Mutating a minibinder against a RinA family phage transcriptional regulator

The target is a RinA family phage transcriptional regulator from Mitsuokella, possibly a single domain of it.

Target sequence: MQEIMTVDSMKDYMRAAGQYAARIASLTQEIQELVGDVLPHYSGWHVSGARGRLGASAVESAVTLAEKQRSKAARLMQEVLRMRRELAFLDTLECWDWCNVVRLHYFYGLRWPEIARRVHRCESTCRRYEIEQLEMLCDAWNAAVRKQSGLARAAVVQ

Starting binder: MNEEYKKKYEEIQEDFEEKMKEKKKEKKKIKKEIKEIQEDFFDGKINWKEFSEKQDKALEKLNDLLQEGFDIIIEYIGNLAELGEEIFEDQ

This is the structural model for those sequences.
């Protein structure tokens, strides 16, 4: 299957790439929320100076929360890295403007009427473009597999 | 409450709030950067490799910002604890 790429398999691959983009957006939002929750909370945090003591429970809770939030961000970044390794084929693509419908549908998540408006074509033309763009991606994938197979064969002869 | 200790507390609070305000500004800059990278990719101005590399760098900046915020919180807690010890010893 991975050696012979079909349009249906390329759709699945592009959905995974869209999940990668969605994970980055989700991680970004989670980190922003963590920082925003921490910052307003601590900027309004008061300890009575007349009594001279910071509550041990409050200090421990603040440190624990900050460490938990940092660890969560780190784990999400590791997940994104693992998904990126599965999508290494996309790193080989130098020209993305040919794939505008694929970008809009799989990464931006637009529905077909919205895509049609954005590219100034009717919906049926956009759906034809999707298939054509996926076929071009399949050709690039299969060409890369053919090149890799030739390199592997040459290495075995040596 | 001793006016000297009240002044020290207010100084510690103001320093903490100033540092956190700077981190909020950095957060806004990074958020804008990430949005611009996504828009460049959707518009076809950058390819997948450029998009992925720029987003990884921006995520690294967010992770660094979170660590810096944690360091500011620890410093603040330490400064409050030190002041609390001074007040207790004066009783």
């Amino acid at each position: 299957m991975q050696e012979i790429m079909t349009v249906d398999s390329m759709k699945d691959y592009m959905r995974a790439a869209g999940q990668y983009a969605a994970r980055i957006a989700s991680l970004t939002q989670e980190i922003q929320e963590l920082v925003g929750d921490v910052l307003p909370h601590y900027s309004g945090w008061h300890v009575s100076g007349a009594r001279g003591r910071l509550g041990a429970s409050a200090v421990e809770s603040a440190v624990t929360l900050a460490e938990k939030q940092r660890s969560k961000a780190a784990r999400l970044m590791q997940e994104v890295l693992r998904m990126r390794r599965e999508l290494a084929f996309l790193d080989t693509l130098e020209c993305w403007d040919w794939c505008n419908v694929v970008r809009l549908h799989y990464f931006y998540g637009l529905r077909w009427p919205e895509i049609a408006r954005r590219v100034h074509r009717c919906e049926s033309t956009c759906r034809r473009y999707e298939i054509e763009q996926l076929e071009m991606l399949c050709d690039a994938w299969n060409a890369a597999v053919r090149k890799q197979s030739g390199l592997a064969r040459a290495a075995v002869v040596q | 409450m001793n006016e000297e200790y009240k002044k020290k507390y207010e100084e510690i609070q103001e320093d903490f709030e100033e540092k956190m305000k700077e981190k909020k500004k950095e957060k806004k800059k990074i958020k804008k950067e990430i949005k611009e990278i996504q828009e460049d990719f959707f518009d076809g101005k950058i390819n997948w490799k450029e998009f992925s590399e720029k987003q990884d760098k921006a995520l690294e900046k967010l992770n660094d910002l979170l660590q810096e915020g944690f360091d500011i919180i620890i410093e603040y807690i330490g400064n409050l604890a030190e002041l609390g010890e001074e007040i207790f010893e004066d009783q």

All structures and effects on binding here are computed predictions, not measurements.

Trial 1 changes the binder's lysine 24 to arginine. The predicted call: binding is sharply up. This position, in the first helix, starts out only grazing target Leu39 and Pro40. Arginine rests against target Leu39 and His41 and hydrogen bonds to His41 and the Pro40 backbone. Its broad guanidinium group probably helps by offering hydrogen bond donors and a packing surface together. This design becomes the incumbent, the basis for further mutations.

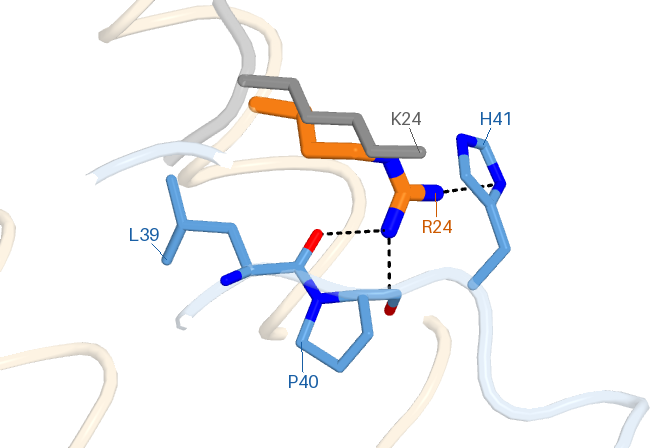
Lysine 24 (gray) to arginine (orange), with target Leu39, Pro40 and His41 in blue. Each close-up shows one of several predicted models, with close polar atoms joined by dashes; the text goes by what most predictions agree on, which may be fewer bonds.

Trial 2, arginine 24 to tyrosine, is annotated as a probably worse binder in the model. The ring lies against target Pro40 and His41, but the hydrogen bonds and the Leu39 contact disappear. Bulk alone appears not to replace arginine's polar reach, and Arg24 stays.

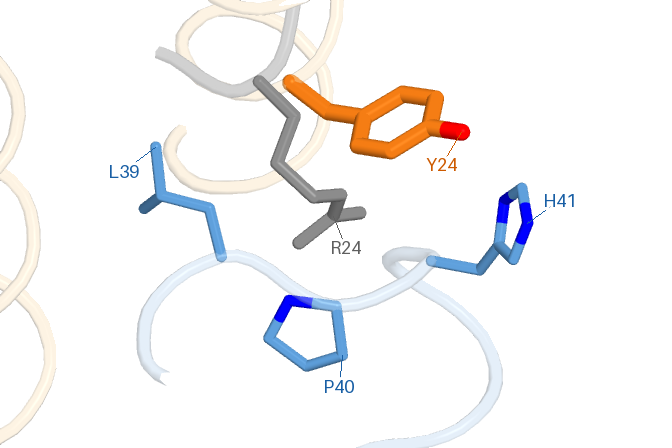
Arginine 24 to tyrosine, beside target Leu39, Pro40 and His41.

Trial 3 combines lysine 27 to leucine with serine 52 to proline, and the screen predicts much weaker binding. In the incumbent, Lys27 lies along target Gln32, Val35, Gly36 and Leu39 and hydrogen bonds to the Gln32 backbone. Binder Ser52, in the second helix, makes a backbone hydrogen bond with target Arg84. The variant cannot be placed reliably, so its contacts are unknown. Proline may distort the helix, and leucine's side chain cannot hydrogen bond, but the effects are not separated. Both are dropped.

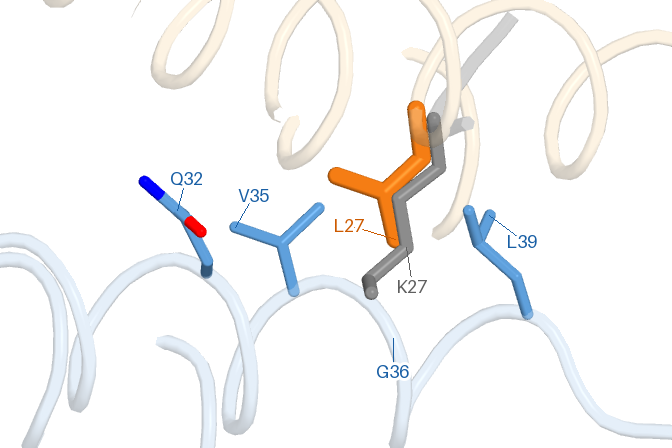
Lysine 27 to leucine, with target Gln32, Val35, Gly36 and Leu39.

Trial 4 changes arginine 24 to glutamine. Next to the incumbent, this variant is expected to bind far worse. Glutamine keeps the contact with target Leu39 and the bond to the Pro40 backbone but loses His41. Taken with the tyrosine result, this suggests that the position needs to engage the whole patch. Arg24 is retained.

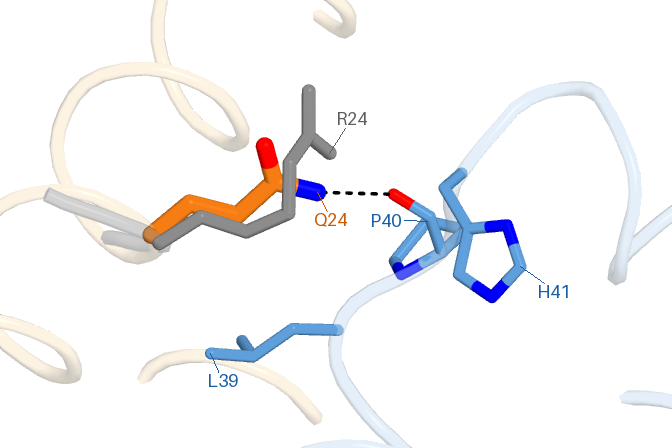
Arginine 24 to glutamine, near target Leu39, Pro40 and His41.

Trial 5 pairs glycine 44 to serine with leucine 62 to methionine. The computed call: binding is sharply down. In the binder's loop, serine turns a glancing contact with target Arg103 into a hydrogen bond. In the second helix, position 62 leaves target Val35 for Ile24, Leu27 and Thr28. The whole binder shifts, and its Met20, Lys23 and Arg24 all lose target Leu39. That displacement may outweigh the new bond, though neither mutation can be blamed alone. The incumbent stands.

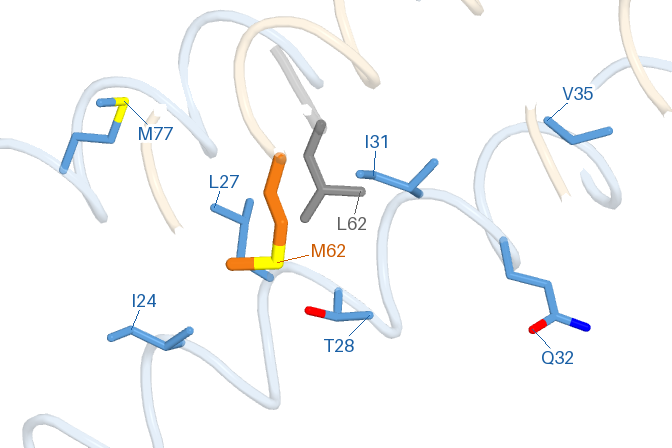
Leucine 62 to methionine, with target residues including Ile24, Leu27, Thr28 and Val35.

Trial 6, isoleucine 77 to glutamate, goes down as a predicted improvement in binding. Both side chains sit against target Val59 from the second helix, while binder Leu80 loses its contact with target Leu54. These contacts do not explain the gain. Glu77 joins Arg24 in the incumbent.

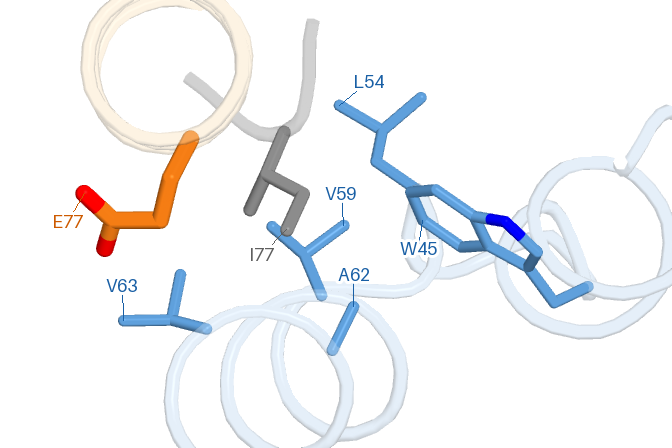
Isoleucine 77 to glutamate, amid target Trp45, Leu54, Val59, Ala62 and Val63.

In trial 7, aspartate 56 to isoleucine is predicted to weaken binding greatly. Asp56, in the second helix, forms a salt bridge with target Arg84, whereas isoleucine touches target Leu81. Binder Arg24 also loses its hold on target His41 and the Pro40 backbone. New hydrophobic contact seems a poor exchange for the charge pair, and Asp56 stays.

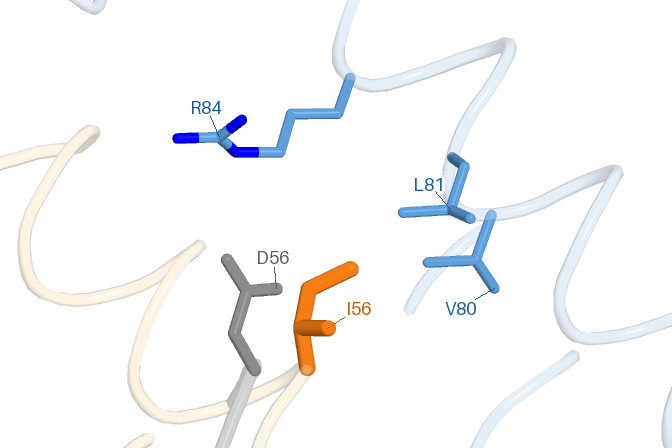
Aspartate 56 to isoleucine, with target Val80, Leu81 and Arg84.

Trial 8 changes glutamine 13 to methionine and phenylalanine 70 to proline. Compared with the incumbent, the variant is modelled to bind better. Position 13, in the first helix, trades a hydrogen bond to target His46 for packing against Tyr42, an aromatic partner that suits methionine. In the second helix, Phe70 covers target Val63, Ala66, Glu67 and Arg70, while the smaller proline meets Val38 and Ala66. Binder Asp43 and Gln55 gain hydrogen bonds to target Arg103 and Arg84, respectively. Proline usually strains a helix, and whether it helps here or is merely tolerated is unresolved. Both mutations enter the incumbent.

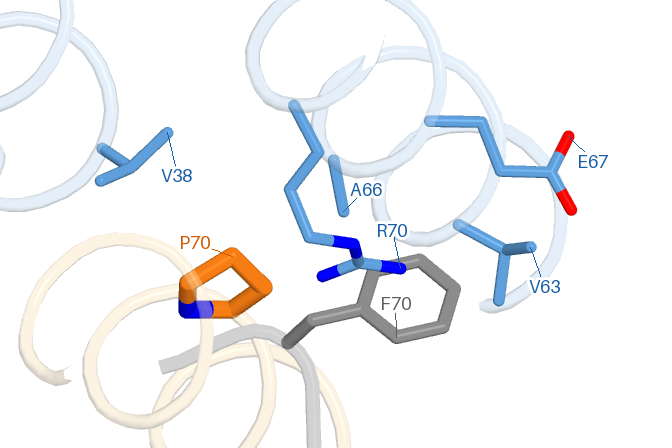
Phenylalanine 70 to proline, with target Val38, Val63, Ala66, Glu67 and Arg70.

Trial 9 combines glutamate 10 to lysine with asparagine 63 to tyrosine. The predicted call: binding is flat. Position 10, in the first helix, has no lasting target contact with either charge. In the second helix, Asn63 touches target Met77, and tyrosine extends this to Arg70, Ala73 and Ala74, with a backbone hydrogen bond to Arg70. The wider footprint brings no evident benefit, and neither mutation is kept.

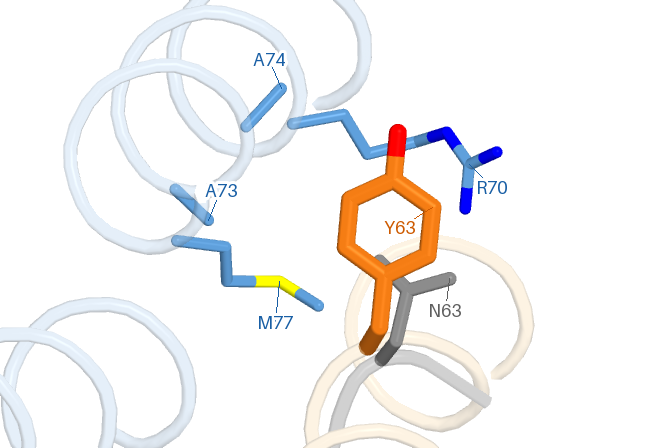
Asparagine 63 to tyrosine, beside target Arg70, Ala73, Ala74 and Met77.

Trial 10, asparagine 63 to tyrosine alone, is annotated as probably neutral for predicted binding. The ring covers the same target residues, this time without the hydrogen bond. It is therefore unlikely that Lys10 masks a gain in the paired trial. The incumbent keeps Asn63.

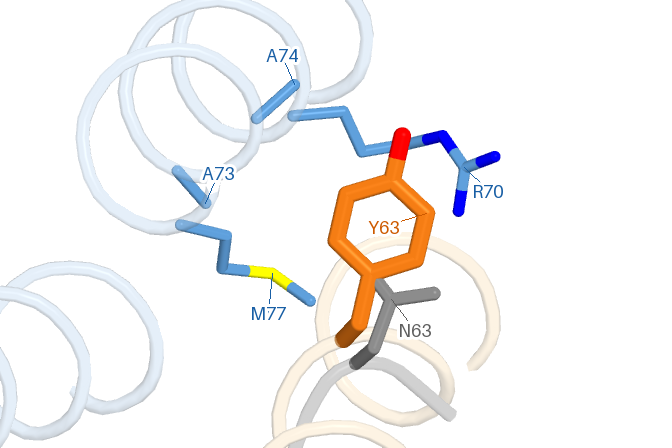
Asparagine 63 to tyrosine, with target Arg70, Ala73, Ala74 and Met77.

Trial 11 repeats aspartate 56 to isoleucine on the updated incumbent, and the screen predicts weaker binding. Isoleucine now leans on target Arg84 but cannot pair with its charge, and binder Asp43 loses its backbone bond to target Arg103. The salt bridge is lost in both backgrounds, making it the likely shared cause. Asp56 remains.

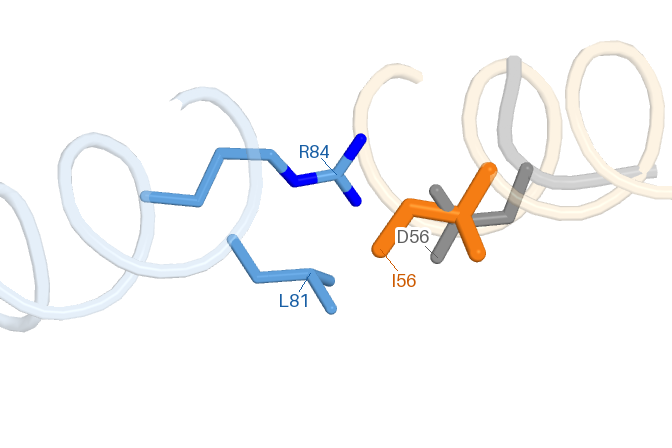
Aspartate 56 to isoleucine, near target Leu81 and Arg84.

Trial 12 changes methionine 1 to serine. Beside the incumbent, this variant is expected to bind about equally well. Neither residue at the binder's N terminus holds a stable contact with the target, which probably explains the indifference. The mutation is not carried forward.

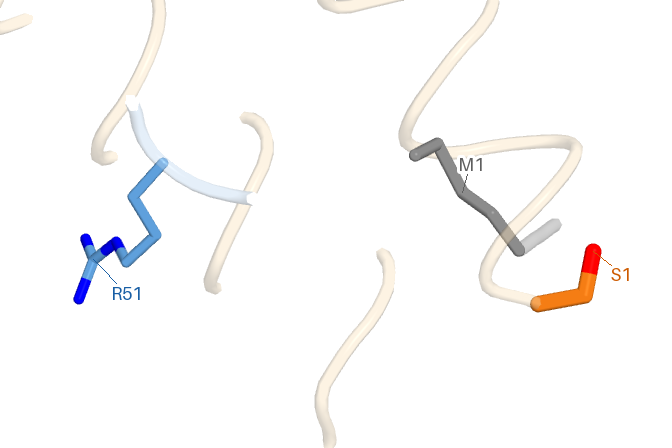
Methionine 1 to serine, with target Arg51.

Trial 13 pairs arginine 24 to methionine with phenylalanine 42 to aspartate. The computed call: binding is steeply down. Methionine touches target Leu39 and Pro40 but gives up His41 and the bond to the Pro40 backbone. Binder Phe42, late in the first helix, nestles among target Leu104, Tyr108, Leu110 and Arg118. Of these, aspartate retains only Tyr108, adding a hydrogen bond to it, while the backbone bond to target Arg103 persists. A small charged group seems ill suited to this largely nonpolar patch, although either mutation could drive the loss. Both are discarded.

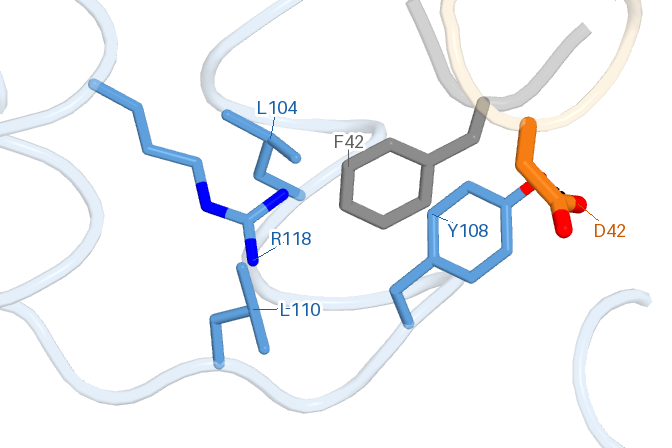
Phenylalanine 42 to aspartate, among target Leu104, Tyr108, Leu110 and Arg118.

Trial 14, lysine 49 to valine with leucine 62 to tyrosine, is marked as a far worse binder by prediction. Early in the second helix, Lys49 only brushes target Asp91, whereas valine sits against it and makes a backbone hydrogen bond. Tyrosine keeps leucine's contacts with target Ile31, Gln32 and Val35 and adds a hydrogen bond to Gln32. However, binder Asn47 loses its bonds to the backbone of target Leu93 and Glu94. Valine may disturb the nearby loop, or tyrosine may crowd its site. The incumbent is unchanged.

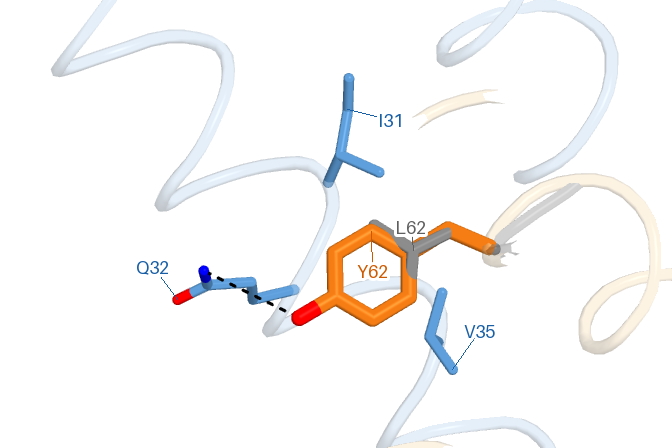
Leucine 62 to tyrosine, with target Ile31, Gln32 and Val35.

In trial 15, leucine 65 to arginine together with leucine 66 to lysine is predicted to weaken binding severely. Both leucines press on target Val35 from the second helix, and no dependable bound arrangement emerges for the variant. Burying positive charges against a hydrophobic residue is a plausible cause, though the individual effects are unknown. The leucines stay.

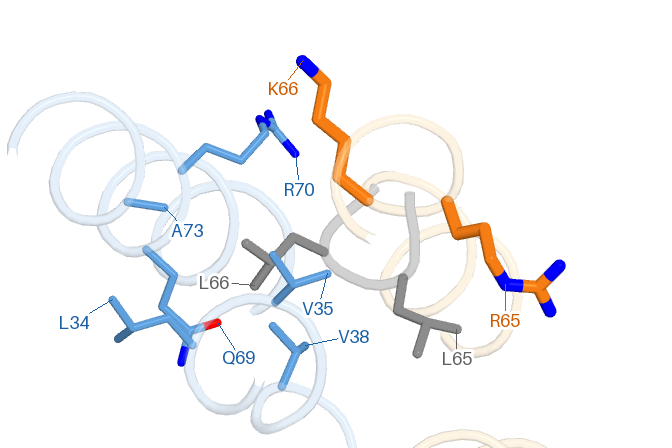
Leucine 65 to arginine and leucine 66 to lysine, with target residues including Leu34, Val35, Val38 and Arg70.

The best design is the incumbent from trial 8, carrying Met13, Arg24, Pro70 and Glu77. Its interface is confidently modelled, and it is predicted to bind far better than the start.

Final binder: MNEEYKKKYEEIMEDFEEKMKEKRKEKKKIKKEIKEIQEDFFDGKINWKEFSEKQDKALEKLNDLLQEGPDIIIEYEGNLAELGEEIFEDQ

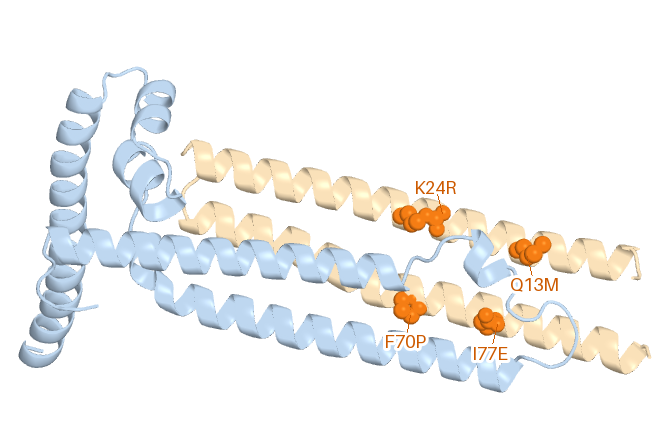
The final complex, with the target pale blue, the binder pale orange and the mutated side chains as orange spheres.

The predictions favor a binder that combines hydrophobic packing with specific polar anchors. The clearest preferences are arginine at 24, spanning target Leu39 and His41 while bonding to the Pro40 backbone, and aspartate at 56, paired with target Arg84. Glutamate is favored over isoleucine at 77 for unclear reasons, and Met13 and Pro70 are supported only as a pair.

With less certainty, since these positions change only in combination, the predictions favor leucines at 62, 65 and 66 around target Val35, phenylalanine at 42 by target Tyr108, lysine at 27 and serine at 52. Binder Phe41, against target Trp96 and Phe107, and binder Trp48, against target Leu87 and Leu90, supply further aromatic packing but are untested. The modelled results argue against putting charge into the Val35 or Tyr108 patches, trading polar anchors for nonpolar contact, or assuming that a larger footprint, as at position 63, means tighter binding.